Shaping a helical minibinder against OBP7

The starting design was a 71-residue, three-helix minibinder modeled against OBP7, an odorant-binding protein of the hoverfly Eupeodes corollae.

Target sequence: MKFFIILVTLVALTAAKYELKSREEWFNIQDYCDERFKVSPEFREKHKDDKYVPKEIFRTILCYLRGLELWNDSEGFSIDKLMVGLESVKDNIKNYNAVILRQSLAQCTSDKNTEGIAPFDWAYRCFKCFTDNRYIMEAFKVATFYKEDKKDADE

Starting design: NKEELRKKRIELWEEIKKLLRKTDSAIPLALFLLLFFMDYLIFKDDDDDEELIEILEERVKKLEDEIKKNQ

This is the structural model for those sequences.
């Protein structure tokens, strides 16, 4: 019972205030995942025209998602944690709308038909759905580059 | 030449990843999310190569300037 009460409390606090990984933590995750799931330049070139990320590359992406705690094999994607990350850079996202973005993410991640599907294949299904959603993909592409060219719009 | 632009975009992206490790400044989490999608997206063919290259070149320049200021 003590662990359940503590866990429920921590989940409630985390849901209200998910903290993003530090730069050092992120770079350690990146280095670990890149070394573990190397993808050759030749393979990337062969698949440059693919509509969806090849599963061989998605192994690396899922490794990042697990390290960042954005994906959990039991619970799936955390929309709340994804939104904390996106909210922190909302000024850089073109036409940012938290309600629409959350709804779009939920459309891709709320499919409850997960019986008999391996966690990797479940995450991959969600990611393909993200790829098909232009609003999600533009948010992930980081409108930062676009908006920084326009930072003097008040002149 | 589309293939030259694609190669340049890949080179610029690798430089940005390298320079990000050298800077101490607060970088928006957008760069964090970008790193995890853009490594895939940089290799894809894209019709916006020239615009993206200008953006990436501007980022490299800003990161280099930040590193200079902190030395």
């Amino acid at each position: 019972m003590k662990f359940f009460i503590i866990l429920v409390t921590l989940v409630a606090l985390t849901a209200a205030k998910y903290e993003l990984k530090s730069r050092e933590e992120w770079f350690n995750i990146q280095d670990y995942c890149d070394e573990r799931f190397k993808v050759s330049p030749e393979f990337r070139e062969k698949h440059k025209d693919d509509k969806y990320v090849p599963k061989e590359i998605f192994r690396t992406i899922l490794c990042y998602l697990r390290g960042l705690e954005l994906w959990n094999d039991s619970e799936g994607f955390s929309i709340d944690k994804l939104m904390v990350g996106l909210e922190s850079v909302k000024d850089n996202i073109k036409n940012y709308n938290a309600v629409i973005l959350r709804q779009s993410l939920a459309q891709c991640t709320s499919d409850k038909n997960t019986e008999g599907i391996a966690p990797f294949d479940w995450a991959y299904r969600c990611f393909k759905c993200f790829t098909d959603n232009r609003y999600i993909m533009e948010a992930f592409k980081v409108a930062t580059f676009y908006k920084e060219d326009k930072k003097d719009a008040d002149e | 030449n589309k293939e030259e632009l694609r190669k340049k975009r890949i080179e610029l992206w690798e430089e940005i990843k390298k320079l990000l490790r050298k800077t101490d400044s607060a970088i928006p989490l957008a760069l964090f999310l970008l790193l995890f999608f853009m490594d895939y997206l940089i290799f894809k063919d894209d019709d916006d190569d020239e615009e993206l290259i200008e953006i990436l070149e501007e980022r490299v320049k800003k990161l280099e300037d930040e590193i200079k200021k902190n030395q």

The binder's second helix lay against a largely nonpolar surface, with F32 on target W26 and L68, F36 among target I61, Y64, L65 and L70, and F37 against target F127 and F140. The first and third helices and the loops added mostly polar contacts. All structures and binding effects described here were computed, and none has been checked by experiment.

The first variant, E3D+R21I, scored below the starting design. Binder E3 had formed a salt bridge with target K48, while R21 lay across target F27, hydrogen-bonded to Q30 and paired with D31. Aspartate has a shorter reach, and isoleucine can make neither polar contact. The variant could not be placed reliably on the target, so its new contacts were unknown.

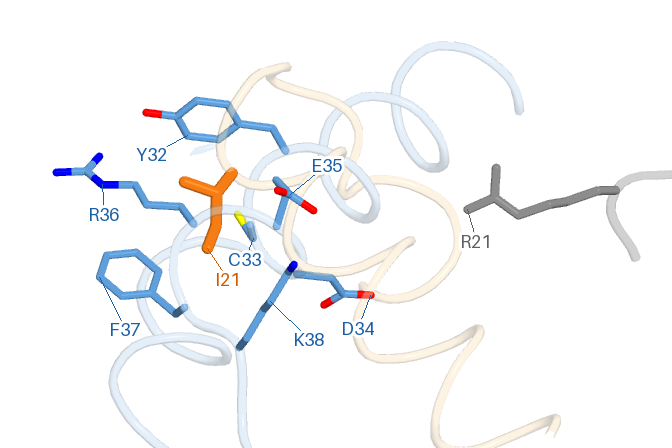
R21I laid onto the earlier pose, with the old side chain gray, the new one orange and target residues Y32 to K38 blue. Only one of the repeated predictions is pictured each time, with dashes for its possible hydrogen bonds; the text follows the consensus of the predictions, so the two can differ.

R21F+E51Y also scored below the starting design, with no dependable pose. Phenylalanine might stack with target F27, but it cannot pair with D31. Since binder E51, in the third helix, had no steady target contact, losing the arginine was the likelier cause.

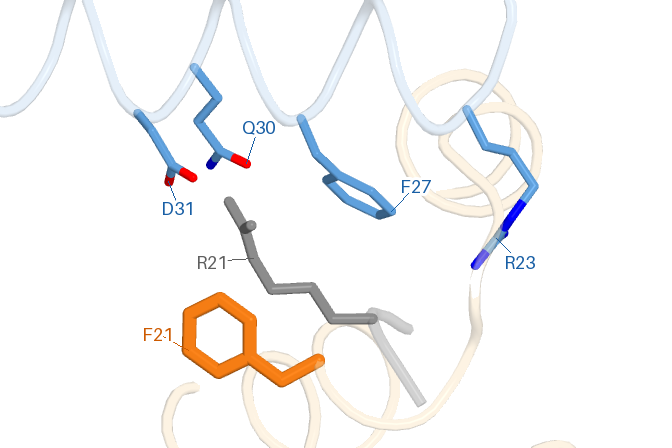
R21F laid onto the earlier pose near target R23, F27, Q30 and D31.

With F37M+R59Y, predicted binding was weaker and the pose uncertain. Methionine replaced a rigid ring that had met target F127 and F140. Tyrosine removed the charge of binder R59, which had paired with target E148 and hydrogen-bonded to the T144 backbone. Either loss could have mattered.

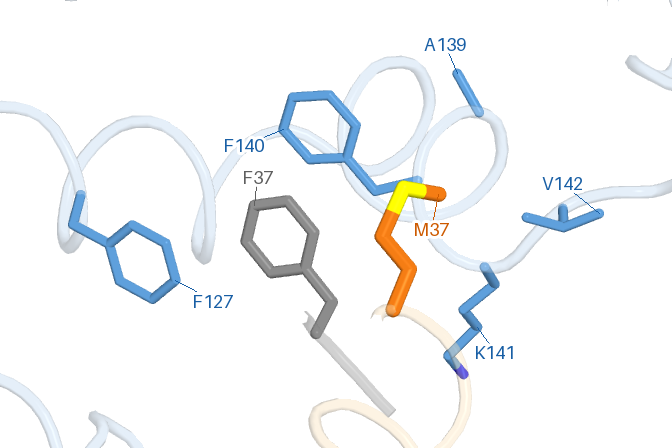
F37M laid onto the earlier pose near target F127 and F140.

L20G+R21F scored below the starting design and gave no trustworthy complex. Besides removing the salt bridge to target D31, it stripped away the binder leucine that touched target F27. Glycine may also have loosened the end of the first helix, where the backbone bonded to target R23.

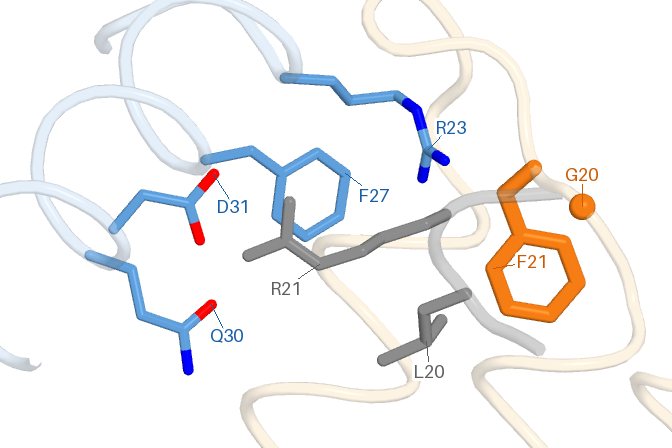
L20G+R21F laid onto the earlier pose near target R23, F27, Q30 and D31.

Predicted binding was weaker for A30V+D39W, whose placement was also unresolved. Binder A30 had touched target V89, and D39 had paired with target R44. Both replacements added bulk to the second helix, so crowding was plausible.

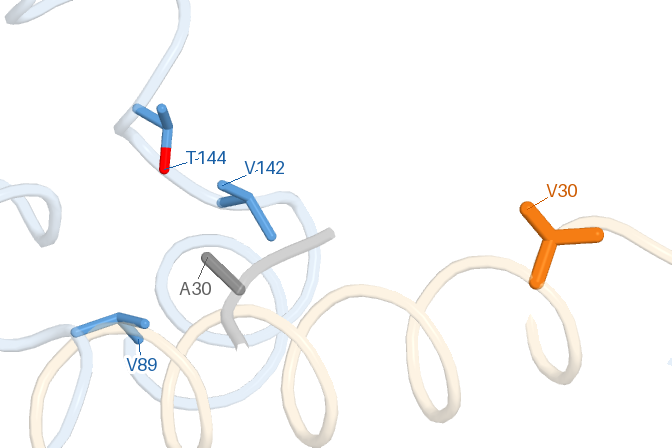
A30V laid onto the earlier pose near target V89, V142 and T144.

F36P+K44Y scored far above the starting design and became the running best. Proline kept the contacts with target Y64, L65 and L70, exchanging I61 for L68. In the following loop, tyrosine rested against target V53 instead of bonding to the D50 and K51 backbone as lysine had. Binder A30 also reached target A143 and F32 gained a backbone hydrogen bond with target W26, although R21 lost its bond to target Q30. Proline usually disrupts helices, but here its compact ring may have let the helix settle differently. Its contribution could not be separated from the tyrosine's.

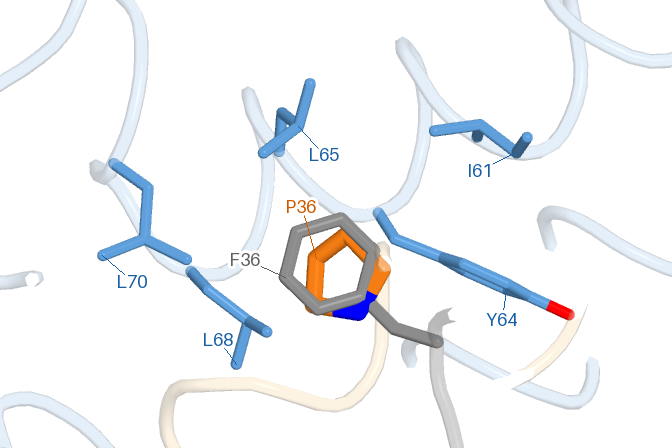
F36P among target I61, Y64, L65, L68 and L70.

R6S+I42L scored far below the running best. Serine in the first helix lost the arginine's contact with target K48, and leucine in the second only grazed target F145, where isoleucine had fitted closely. Binder F43 also left target R44. New contacts elsewhere, including a hydrogen bond from binder Y40 to target T131, evidently did not compensate.

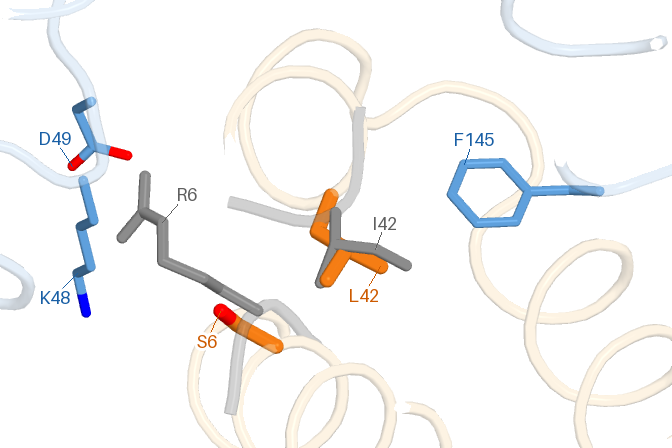
R6S+I42L with target K48, D49 and F145.

A26E+I55W scored level with the running best and was not kept. Binder position 26, in a loop, had no steady target contact in either form. Tryptophan in the third helix added target K141 and V142 to the existing F145 and K147 contacts, while binder R59 lost a bond to the target Y146 backbone. Broader coverage brought no net predicted gain.

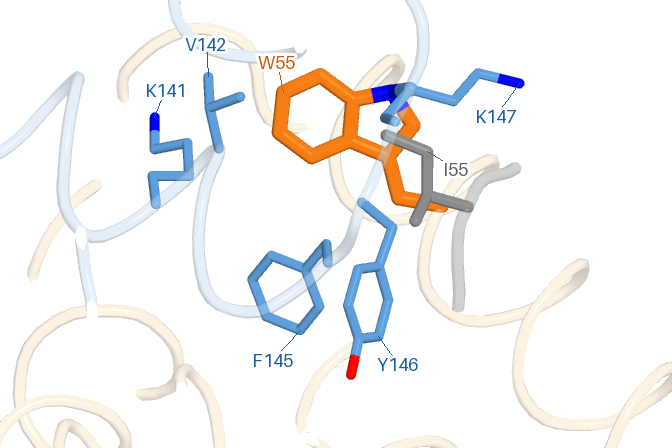
I55W beside target K141, V142, F145, Y146 and K147.

For R21G+L52Y, predicted binding was much weaker, and no reliable pose emerged. Glycine removed the side chain that met target F27 and D31. Tyrosine put a larger, more polar group where binder L52 had touched target F145, so both flanking helices may have been disturbed.

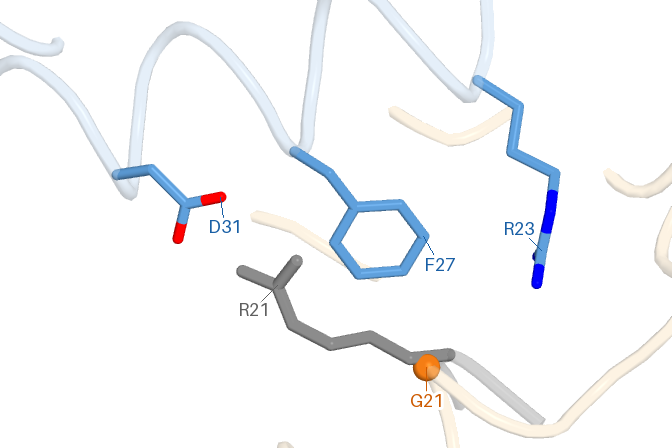
R21G laid onto the earlier pose near target R23, F27 and D31.

L41F+Y44R scored above the running best and replaced it. Binder F41 touched the same target residues as leucine had, M137, F140, K141 and F145, and its ring may have filled this partly aromatic site better. Binder R44 gave up target V53 but hydrogen-bonded to the D50 backbone, as the original lysine had. Nearby, binder Y40 gained target I61 and lost T131. The improvement belonged to the pair.

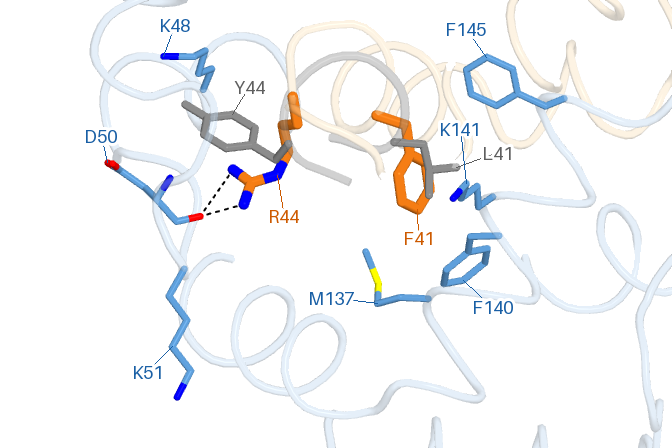
L41F+Y44R with target K48, D50, K51, M137, F140, K141 and F145.

F32M+F37Y fell far below the running best, leaving the binding mode in doubt. Binder F32 had lain against target K21 and W26, and F37 among target L82, F127, F130 and F140. Methionine removed one ring, while tyrosine brought a hydroxyl to the other's nonpolar surroundings, where it might have lacked room or a partner.

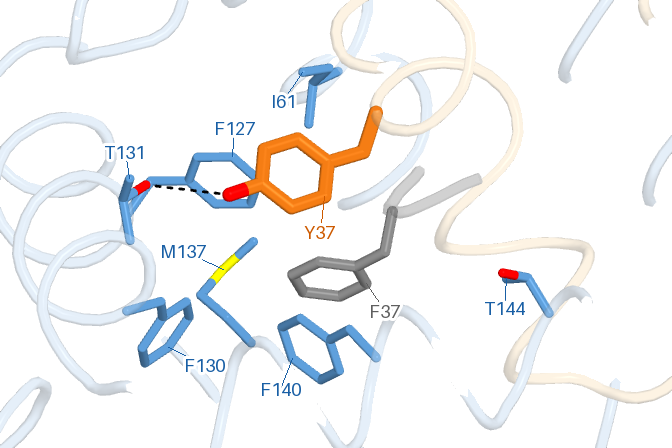
F37Y near target F127, F130, T131 and F140.

Predicted binding was much weaker with L20H+L31I. Binder H20 kept the backbone bond to target R23 and the contact with F27, but lost W26. Binder I31 met that tryptophan more closely than leucine had, yet L34 lost target L82 and Y40 lost target I61. A more polar residue at 20 or a beta-branched one at 31 may have shifted the second helix.

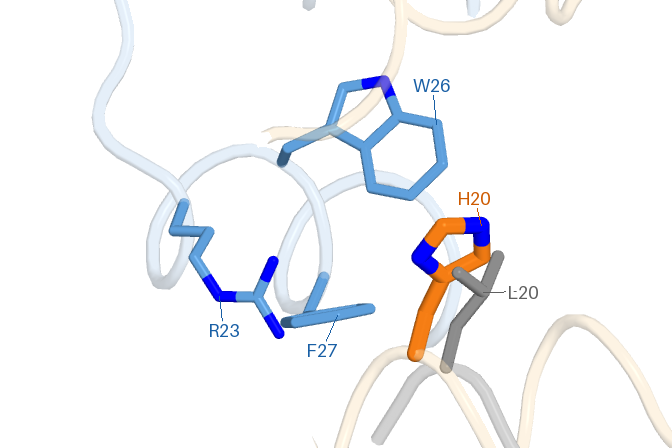
L20H beside target R23, W26 and F27.

F43I+D45E also scored far below the running best. Isoleucine still touched target R44, but glutamate lost the backbone hydrogen bond and close fit that binder D45 had with target K48. Binder L34 also lost target L82 and G85, suggesting that a disturbance around the loop had spread along the helix.

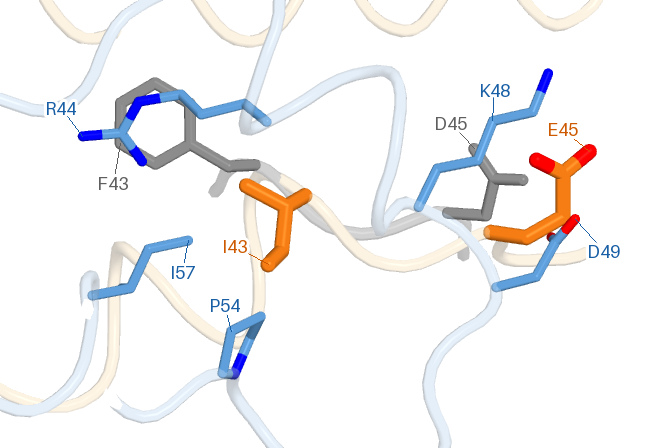
F43I+D45E near target R44, K48 and D49.

E3D+A30L gave much weaker predicted binding. Binder position 3 stayed near the like-charged target E45. Alanine at 30 had nestled against target V89 and A143, whereas leucine lost V89 and only brushed A143 and Y146. A larger side chain making poorer contact suggested a site too tight to accept it.

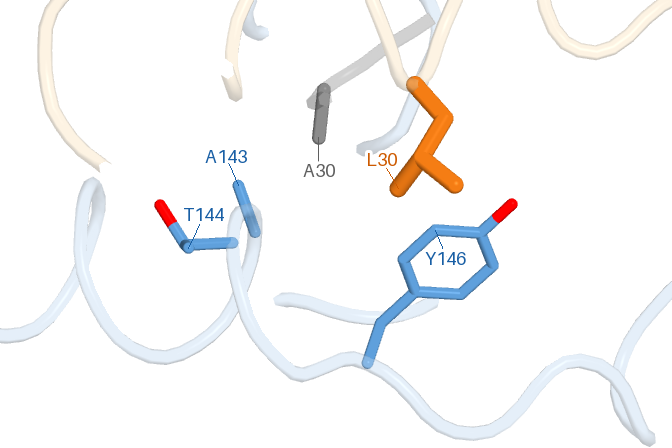
A30L near target A143, T144 and Y146, with the old binder laid onto the new pose.

R6Y+D46N scored above the running best and was carried forward. Tyrosine exchanged the arginine's salt bridge with target E45 for a hydrogen bond to that residue's backbone, and lay along both E45 and K48. Asparagine gave up the salt bridge to target K141, while binder D45 gained one with target K48. Removing a positive charge beside K48 while retaining a large side chain may have helped, though neither mutation was tried alone.

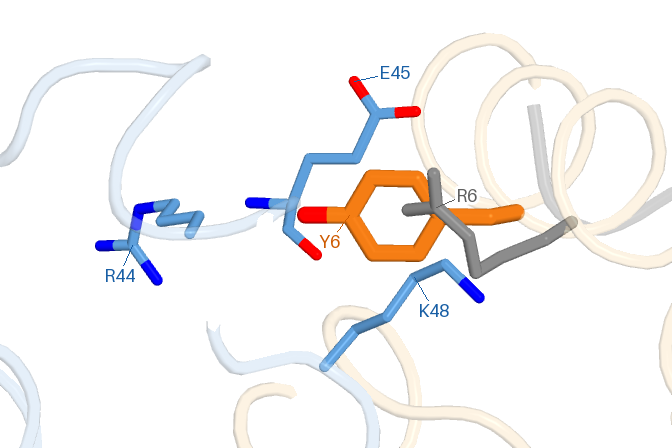
R6Y beside target R44, E45 and K48.

T23G+F41I scored far below the running best and could not be positioned with confidence. Glycine may have loosened the binder loop whose backbone bonded to target R23. Isoleucine, branched close to the backbone, may have fitted target M137, F140, K141 and F145 less well than either leucine or phenylalanine.

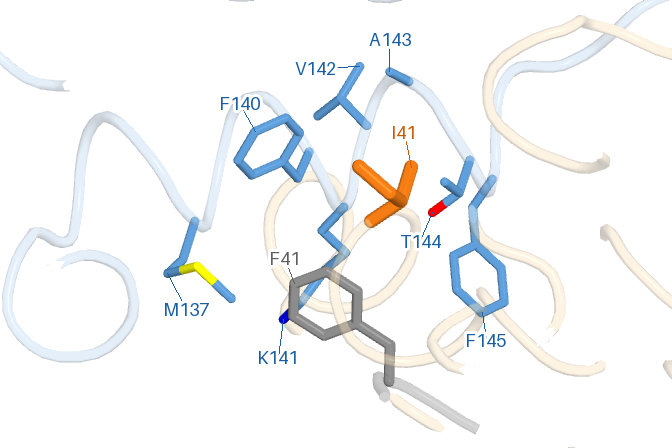
F41I laid onto the earlier pose near target M137, F140, K141 and F145.

Predicted binding dropped sharply with R21K+R59H, again without a credible pose. Lysine kept the charge facing target D31 but lacked arginine's flat guanidinium group to lay against F27. Histidine was probably too short to reproduce the bonds from binder R59 to the target T144 and Y146 backbone.

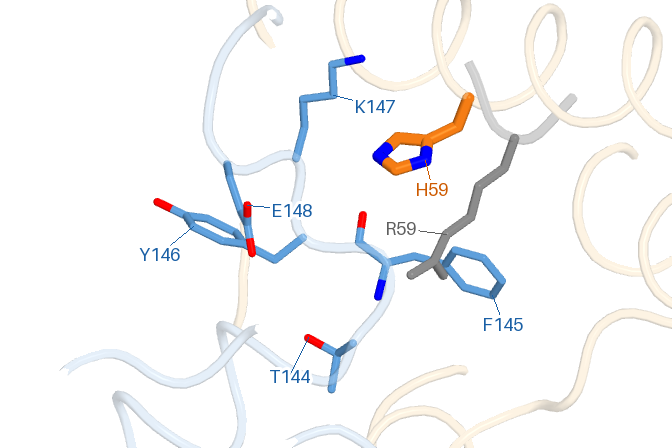
R59H near target T144 to E148.

F32M+D39S left predicted binding about unchanged, and the running best stood. Methionine lost target L20 and S22 but kept K21, W26 and the backbone bond to W26. Serine touched target Y64 just as aspartate had. This tolerance of methionine pointed to F37Y as the likelier problem in the earlier F32M+F37Y variant.

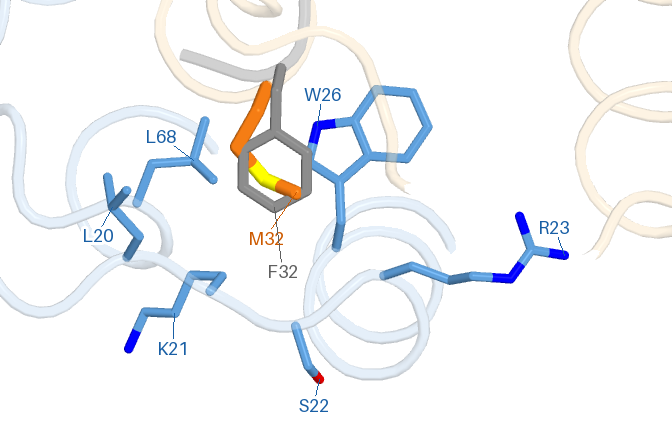
F32M with target L20 to R23, W26 and L68.

A30P+F37R scored far below the running best, and its pose was unreliable. Proline could have distorted the binder helix beside target V89 and A143. Arginine brought a charge to the site formed by target L82, F127, F130 and F140, where burying it would probably be costly.

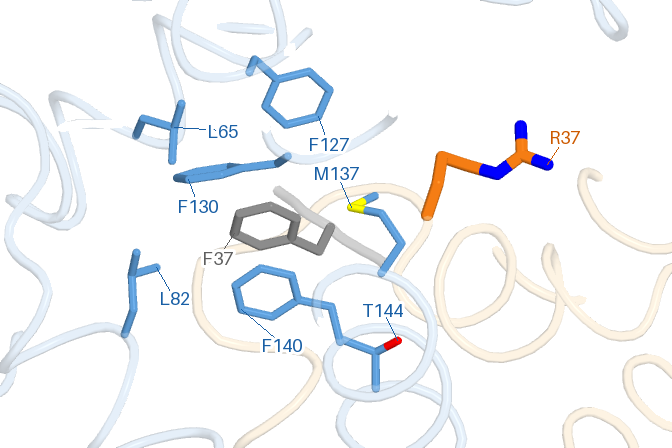
F37R laid onto the earlier pose near target L82, F127, F130 and F140.

The best design overall differed from the start by R6Y+F36P+L41F+K44R+D46N. It scored far above the starting design, and its interface was predicted with confidence.

Final design: NKEELYKKRIELWEEIKKLLRKTDSAIPLALFLLLPFMDYFIFRDNDDDEELIEILEERVKKLEDEIKKNQ

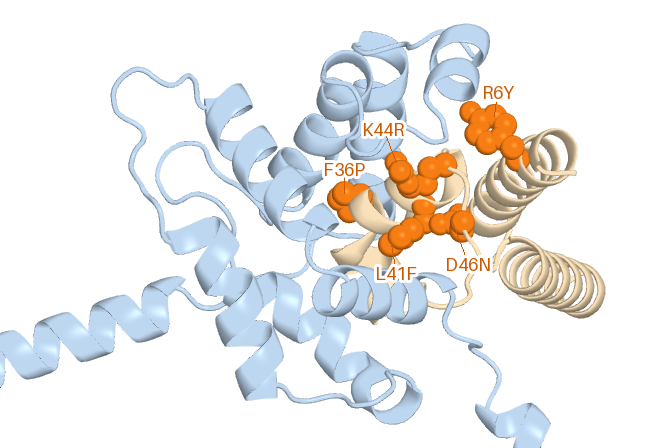
The final complex, with the target pale blue, the binder pale orange and the side chains that differ from the start as orange spheres.

The predictions favored a binder built around a closely fitted, mostly nonpolar second helix. They favored a small alanine at 30 against target V89 and A143, proline at 36 by target Y64, L65, L68 and L70, and phenylalanines at 37 and 41 against the aromatic surface of target F127, F130, F140 and F145. Binder positions 32 and 39 accepted methionine and serine, and extra bulk at 55 brought no evident benefit.

Around that core, the preferred binder residues were tyrosine at 6 by target E45 and K48, leucine at 20 on target W26 and F27, arginine at 21 facing target D31, aspartate at 45 beside target K48, and arginines at 44 and 59 bonding to the target backbone. The models argued against enlarging position 30, replacing F37, R21 or R59, and putting glycine at 20 or 23. Because every variant carried two mutations, these preferences remained inferences, firmest at 21, 30 and 37, where several different replacements all accompanied weaker predicted binding.